A nanobody against a four-helix bundle protein from Bacteroidota

The side of a helical bundle poses a mixed chemical problem. Its nonpolar side chains are favorable to bury, but they lie among charged groups that give up water reluctantly unless offered a partner. The target here, a four-helix bundle protein from Bacteroidota, presents such a surface, and the binder is a nanobody.

Target sequence: MDFNQLFRDRTKNFSISIIKSLSSLPYSDALSIIRKQIIRSSTSVAANYRAVARARSEKERFAKICIVVEEIDETQLWLEIIEELGYLSPENILNLKSECEELVKVMTTYKFKLSQNKTE

Starting nanobody: EVQLVESGGGLVQPGGSLRLSCAASGFTISSAYMSWVRQAPGKGLEWIGRIGIGGFPDYNPSLKSLVTISRDNSKNTLYLQMNSLRAEDTATYYCAKSKGYIDFFANPLDGLDYWGQGTTVTVSS

Folding the sequences together gives this model.
């Protein structure tokens, strides 16, 4: 099992699902701002995770995983806000939040494992 | 009592498609990772993939282009869609429920605690 390929796919598909869910919603000033922020943060998760998988040094890899963790955590905040404002159906928001929580856990664990490799 | 019952197996011609079902009882299917696993005659177990709590699947990279895992929460049922079937896809197919925690760094066959009885797929001309 290639862990890196697995999460390259998971992070990409998560960002696509967010884009699809929010693109069908009517325009408003508040939603426009929130939609832009979560799309930026979720696609940044996917983009920076690809950089983690292809990093050429442990220092570079750790720097990139730190960014991934920051961006997935920010995405979680935006999902909490989206839920509280009622923009998405209960099932859709629950699915996105569950995936986001899983990604937070996985990427945090991965960051921790990489931090151990830096301490020699 | 956790129970998993697979169905939809049978004889299919090479190049054909088949959708397998796994009816779950004793738990809510969306509360756990659910896997599909197969065993060809005389071979070991091969993990096909799983679907996460949020409905996002993970696939064995060698099978990713051939299979799609989905679920219907209203029917508490897991599905495996298989396309372009080949003779080497002849196997008994099982659905399995994970324990409460997934270690994504471990072998995906580890941590499966409840298994169905399996459904047999034969790909033959």
């Amino acid at each position: 099992m290639d862990f890196n390929q697995l999460f390259r796919d998971r992070t990409k598909n998560f960002s696509i699902s967010i884009i699809k869910s929010l693109s069908s919603l009517p325009y408003s000033d508040a939603l426009s701002i929130i939609r832009k922020q979560i799309i930026r943060s979720s696609t940044s998760v996917a983009a920076n995770y690809r950089a983690v998988a292809r990093a050429r040094s442990e220092k570079e890899r750790f720097a990139k995983i730190c960014i991934v963790v920051e961006e997935i955590d920010e995405t979680q905040l935006w999902l909490e806000i989206i839920e509280e404002l009622g923009y998405l159906s209960p099932e859709n928001i629950l699915n996105l939040k569950s995936e986001c929580e899983e990604l937070v856990k996985v990427m945090t664990t991965y960051k921790f494992k990489l931090s151990q490799n830096k301490t020699e | 009592e956790v129970q998993l019952v697979e169905s939809g197996g049978g004889l299919v011609q090479p190049g054909g498609s088949l959708r397998l079902s796994c009816a779950a009882s004793g738990f809510t299917i969306s509360s756990a990772y659910m896997s599909w696993v197969r065993q060809a005659p005389g071979k070991g177990l091969e993990w096909i993939g799983r679907i996460g709590i949020g409905g996002f699947p993970d696939y064995n990279p060698s099978l990713k282009s051939l299979v799609t895992i989905s679920r219907d929460n209203s029917k508490n049922t897991l599905y495996l869609q298989m396309n372009s079937l080949r003779a080497e896809d002849t196997a008994t197919y099982y659905c399995a429920k994970s324990k409460g925690y997934i270690d994504f760094f471990a072998n995906p066959l580890d941590g499966l605690d409840y298994w169905g009885q399996g459904t047999t797929v034969t790909v033959s001309s």

Residues are numbered sequentially along each chain, not by an antibody convention. All structures and binding effects described here come from computation rather than measurement.

At the start, the nanobody's CDR3 lays Phe104 and Phe105 against target Phe3 and its surroundings, while CDR2 sets Phe56 beside target Phe14. Binder Tyr33 and Asp58 engage target Arg10, and framework Lys64 forms a salt bridge with target Asp9. Each step makes one or more replacements in the best design so far, called the parent.

The first step pairs G52A in CDR2 with F104G in CDR3, and if tested, the pair should come out far behind the parent. Gly52 has no steady contact with the target, whereas Phe104 rests against target Phe3, Phe7, Glu102 and Val106. The variant cannot be placed on the target with confidence. Loss of the ring is a plausible cause, but this step does not separate the two replacements.

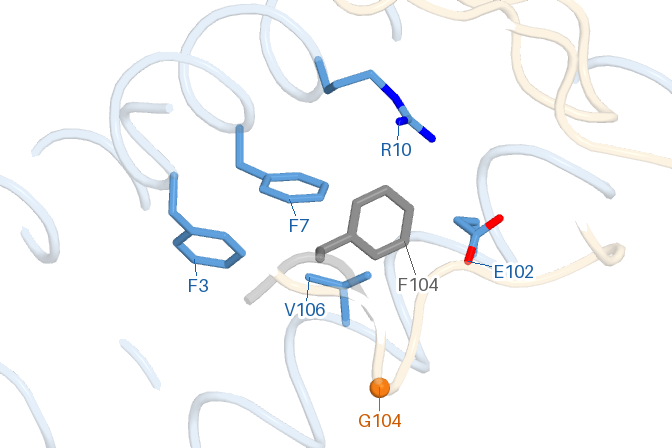
F104G is shown with target Phe3, Phe7, Arg10, Glu102 and Val106, with the old side chain gray, the new orange and the target's residues blue. Dashes in these pictures mark polar contacts in a single prediction; the text follows the consensus of the predictions, so the two can differ.

Introducing D103F in CDR3 is predicted to lower binding sharply. Asp103 makes no lasting contact with the target, yet with phenylalanine there the complex has no reliable arrangement. The contacts do not explain this, though the aspartate may help to shape or solvate the loop.

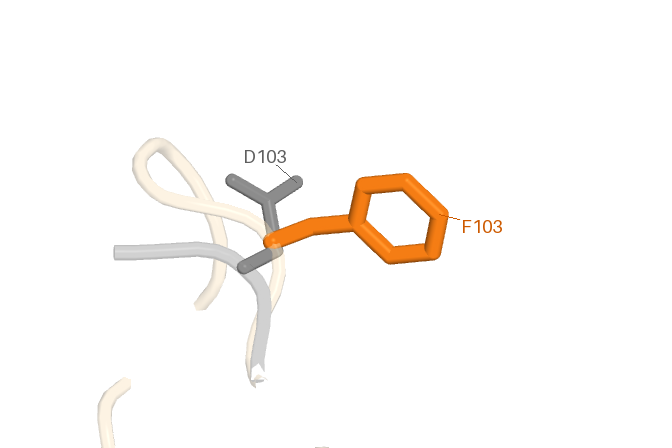
D103F is shown, with no target residue near enough to be drawn.

If the binder undergoes G54L and F56W, both in CDR2, its complex is expected to form far less readily. Gly54 grazes target Asn95 and Ser98, and Phe56 lies against target Asn13, Phe14, Ser17 and Glu99. With both enlarged, no convincing binding mode emerges. The loop may lack room for the added bulk, although either replacement could be responsible.

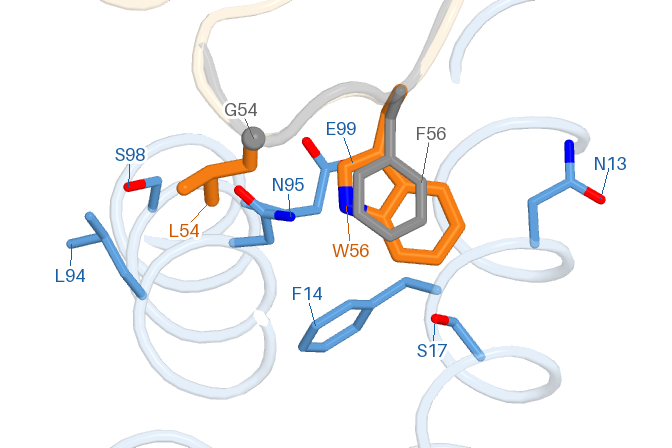
G54L and F56W are shown with target Asn13, Phe14, Ser17, Asn95, Ser98 and Glu99.

With R50A installed in CDR2, the nanobody is predicted to prove a much inferior binder. Arg50 only brushes target Leu6, but shortening it to alanine leaves the position of the whole binder uncertain. So light a contact hardly accounts for the loss, and the arginine's charge or its support of neighboring side chains may matter more.

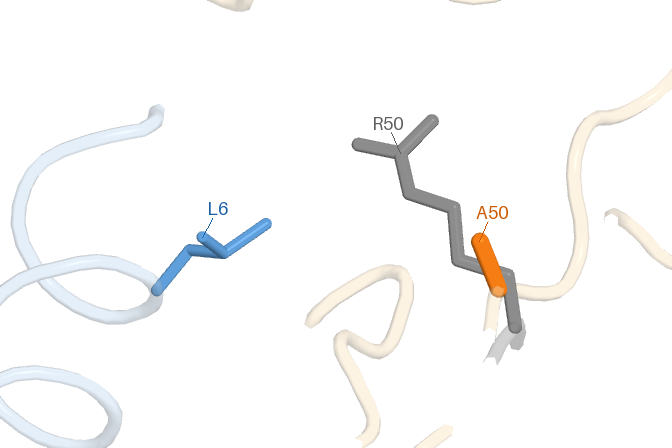
R50A is shown beside target Leu6.

If F56Y is tested, it should fall well behind the parent. Tyrosine adds only a hydroxyl to the CDR2 ring that meets target Asn13, Phe14, Ser17 and Glu99, yet the variant finds no dependable seat. One inference is that the tip of the ring points into a space with neither room nor a partner for a polar group.

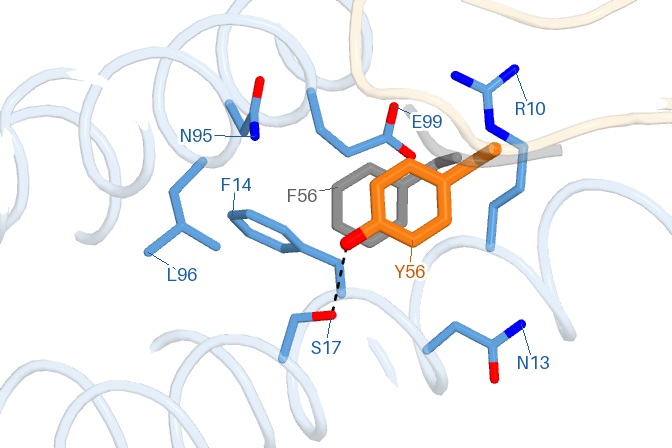
F56Y is shown among target Arg10, Asn13, Phe14, Ser17, Asn95, Leu96 and Glu99.

Introducing G54Q is expected to lower binding greatly. Glycine lets CDR2 skim target Asn95 and Ser98, whereas glutamine yields no well-defined complex. Since Phe56 is intact this time, position 54 is sensitive in its own right. A long side chain may crowd the helix, or the turn may need backbone angles that glycine adopts most easily.

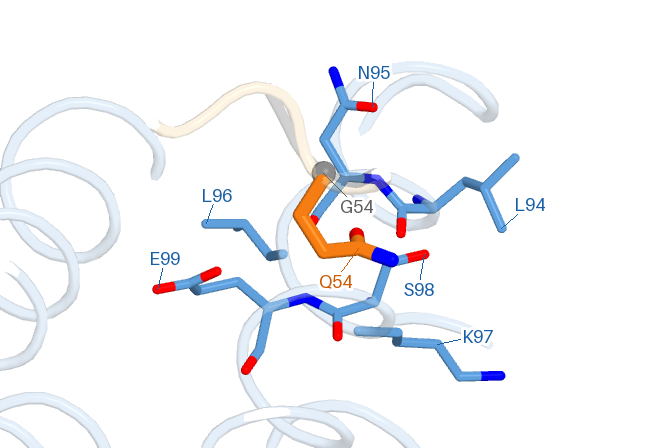
G54Q is shown beside the target stretch from Leu94 to Glu99.

If the binder undergoes Y33F in CDR1, its complex is predicted to form less readily. Tyr33 hydrogen-bonds to target Arg10 and Glu102 and also leans on the glutamate. Phenylalanine keeps the packing but loses the hydrogen bonds. Elsewhere, binder Phe105 gains contact with target Thr109, and binder Phe56 leaves target Asn13. The hydroxyl probably helps to compensate the charged groups for the water they lose.

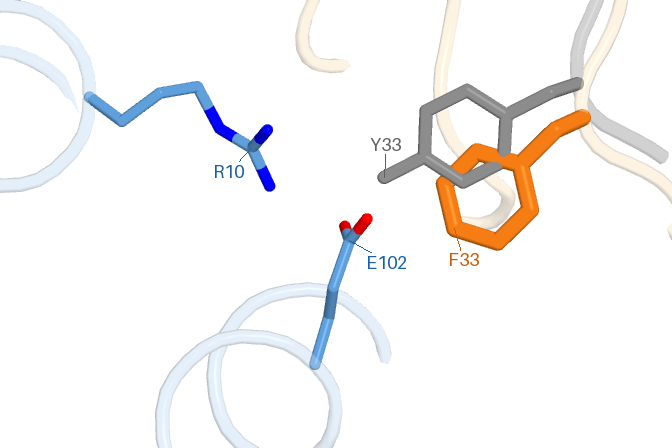
Y33F is shown with target Arg10 and Glu102.

With F104G installed alone, the nanobody is expected to be a far poorer binder. Glycine offers nothing in place of the ring that covers target Phe3, Phe7, Glu102 and Val106, and no trustworthy complex results. This replacement thus suffices for a large loss like that of the first step, probably by removing buried surface and loosening CDR3. The effect of G52A alone remains unknown.

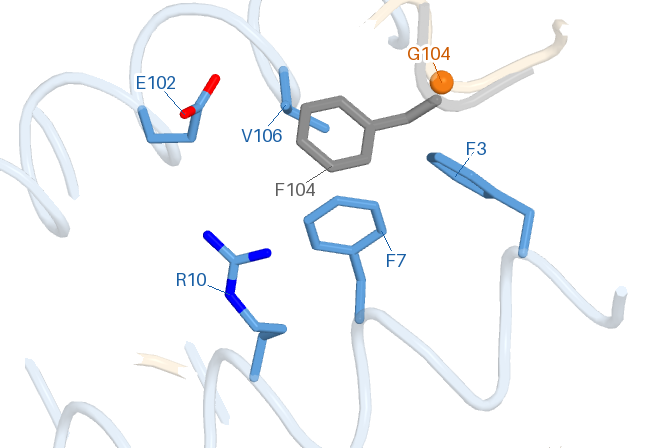
F104G is shown with target Phe3, Phe7, Arg10, Glu102 and Val106.

If P57G in CDR2 is tested, it should trail the parent by a wide margin. Pro57 makes only glancing contact with target Arg10, but the glycine variant has no clear orientation on the target. Proline restricts the backbone, and here it may hold its binder neighbors Phe56 and Asp58 in register with the helices.

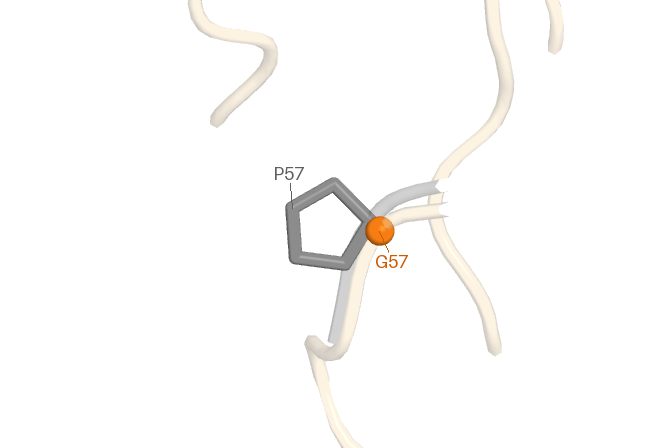
P57G is shown, with no target residue within drawing range.

Introducing Y101P in CDR3 is predicted to raise binding. Neither the tyrosine nor the proline touches the target steadily, so direct contacts offer no explanation. Proline may bias the loop toward a shape suited to binding. The replacement is carried forward, and this variant becomes the parent.

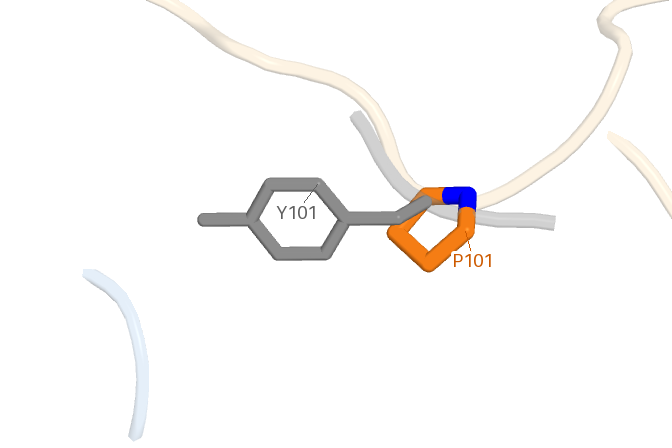
Y101P is shown, with no target residue close enough to appear.

If this parent undergoes F104E, its complex is expected to form much less readily. The CDR3 ring now lies against target Leu6 as well as Phe3, Phe7, Glu102 and Val106, and with glutamate the binder cannot be placed reliably. A carboxylate would have to shed water among nonpolar groups and approach another acid. Together with F104G, this suggests a need for a large hydrophobic side chain.

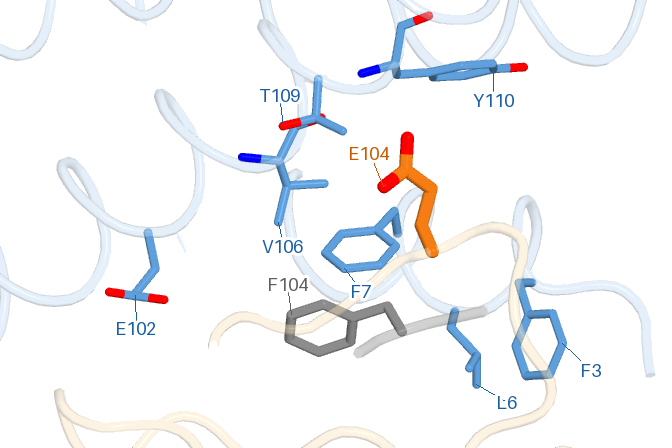
F104E is shown among target Phe3, Leu6, Phe7, Glu102, Val106, Thr109 and Tyr110.

With F105G and A106V installed in CDR3, the nanobody is predicted to prove a superior binder. Beforehand, binder Phe105 presses on target Phe3 and Lys113, while binder Ala106 has no steady contact. Afterward, the glycine just reaches target Phe3, and the valine lightly touches target Phe3 and Lys113.

The binder also shifts on the helices. Its Trp47 gains contact with target Leu6, and its Arg50 forms a salt bridge with target Glu102 while approaching the like charge of target Arg10. In exchange, binder Tyr33 loses its hydrogen bond to that arginine, and binder Phe56 and Phe104 leave target Asn13 and Glu102, respectively. The gain may come from this reseating, and neither replacement can be credited alone. Both join Y101P in the parent.

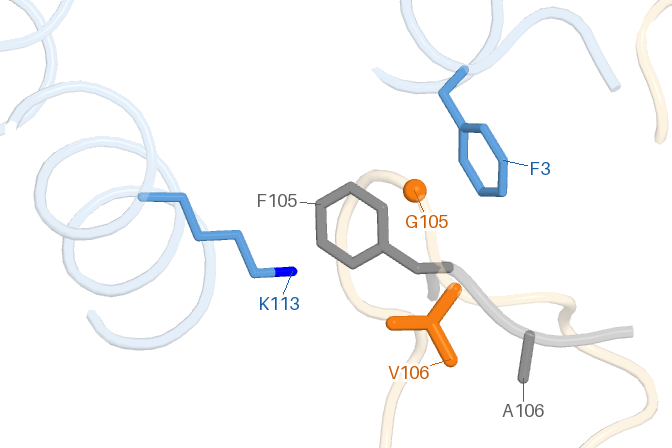
F105G and A106V are shown with target Phe3 and Lys113.

If I102P in CDR3 is tested, it should come out far behind the parent. Binder Ile102 lightly touches target Phe3, Phe7, Arg10 and Val106, whereas the proline settles against target Glu102. Binder Phe56 gains contact with target Asn95 and binder Asn60 with target Met1, but binder Pro61 leaves that methionine and binder Phe104 leaves target Asn4. Proline removes a backbone NH along with the branched side chain, and it may bend the loop away from the nonpolar patch.

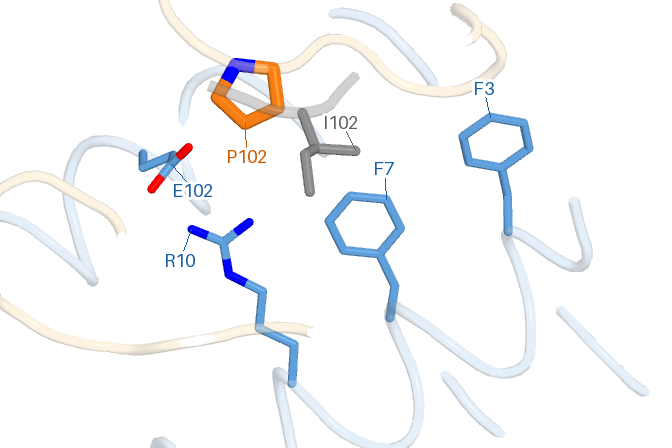
I102P is shown with target Phe3, Phe7, Arg10 and Glu102.

Introducing Y59N in CDR2 with G105A in CDR3 is predicted to weaken binding severely. Tyr59 grazes target Leu6 and Gly105 grazes target Phe3, and after the change no credible arrangement is found. These slight contacts explain little. The tyrosine may brace the binder, or the reshaped CDR3 may need glycine, but the two effects cannot be told apart.

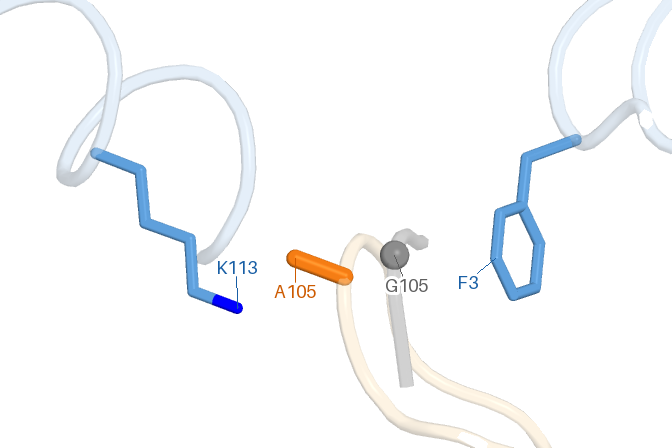
G105A is shown with target Phe3 and Lys113.

If the binder undergoes P108W in CDR3, its complex is expected to form far less readily. Pro108 sits against target Met1, while the tryptophan variant has no settled position on the target. The indole may be too large for this spot, or the loop may depend on the proline's rigidity.

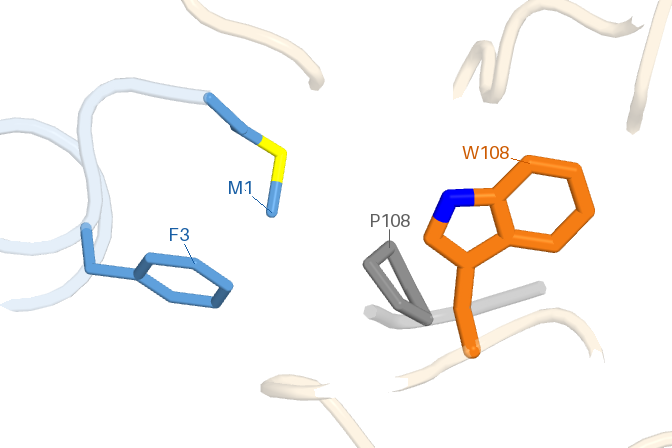
P108W is shown with target Met1 and Phe3.

With P101N installed in CDR3, the nanobody is predicted to be a better binder. In the present parent, Pro101 has come to rest against target Glu102. Asparagine keeps that packing, extends it to target Val106, and hydrogen-bonds to target Arg10 and to the backbone of target Glu102. Framework Asn60 also gains contact with target Met1. An amide can both donate and accept hydrogen bonds, which probably suits this polar spot better than proline does, and it is more compact than the original tyrosine. The variant becomes the parent.

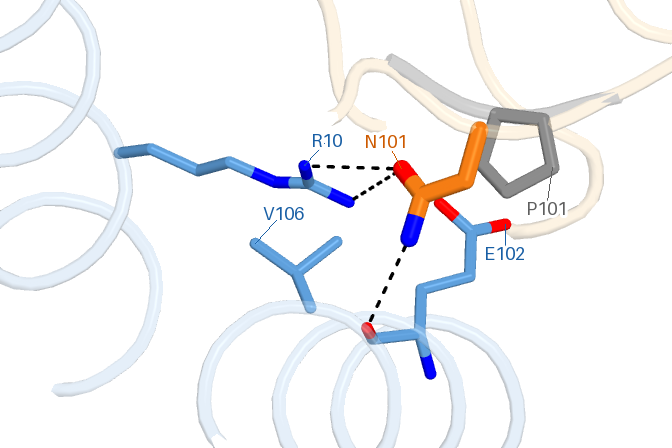
P101N is shown with target Arg10, Glu102 and Val106.

If F56Y is tested in this new setting, it should fall far short of the parent. Phe56 lies against target Phe14, Ser17 and Glu99, whereas Tyr56 keeps no steady contact and the binder moves on the target. The same result in two backgrounds strengthens the inference that this site accommodates a hydroxyl poorly.

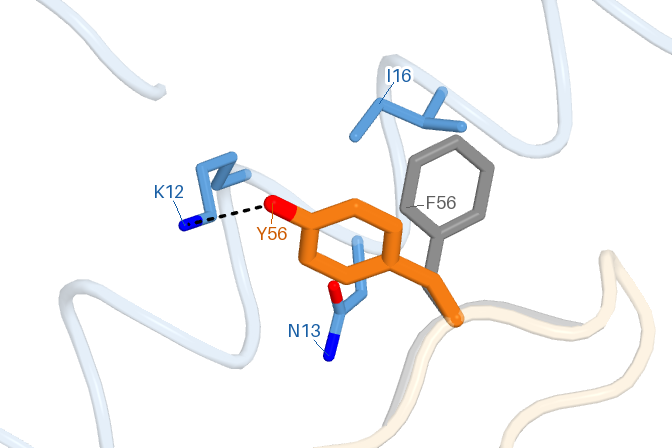
F56Y is shown with target Lys12, Asn13 and Ile16.

The best design overall carries Y101N, reached by way of proline, together with F105G and A106V. It is predicted to bind far better than the starting nanobody, and its interface is modelled with confidence.

Final nanobody: EVQLVESGGGLVQPGGSLRLSCAASGFTISSAYMSWVRQAPGKGLEWIGRIGIGGFPDYNPSLKSLVTISRDNSKNTLYLQMNSLRAEDTATYYCAKSKGNIDFGVNPLDGLDYWGQGTTVTVSS

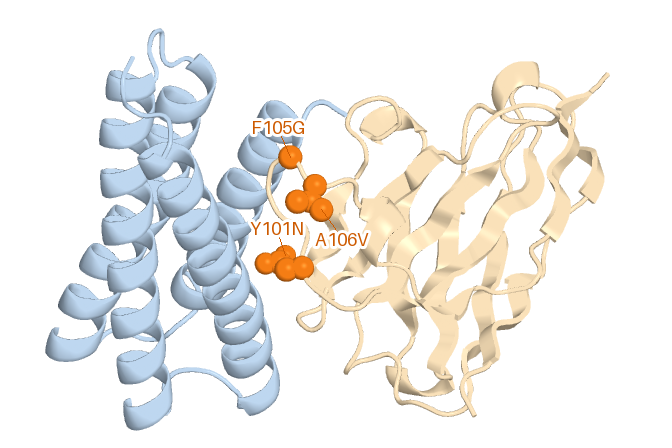
The whole final complex is shown with the target pale blue, the binder pale orange and the side chains that differ from the start as orange spheres.

For this target, the predictions favor two hydrophobic anchors flanking a polar center. Binder Phe56 lies against target Phe14, Ser17 and Glu99, and binder Phe104 covers target Phe3, Asn4, Phe7 and Tyr110 while its backbone hydrogen-bonds to target Lys113. Between them, target Arg10 and Glu102 are best met by hydrogen-bonding groups and opposite charges, supplied by binder Tyr33, Asn101, Asp58 and Arg50. At the edge, binder Trp47, Asn60, Pro61 and Pro108 gather around target Met1, and binder Lys64 pairs with target Asp9. Glycine and valine at binder positions 105 and 106 are favored as a pair.

The predictions disfavor adding a hydroxyl at binder position 56, removing the one at 33, or exchanging the ring at 104 for glycine or an acid. They also favor keeping binder Gly54, Pro57, Ile102, Asp103 and Pro108, where the replacements tried are costly despite modest or absent contacts, probably because these residues shape the loops that present the anchors.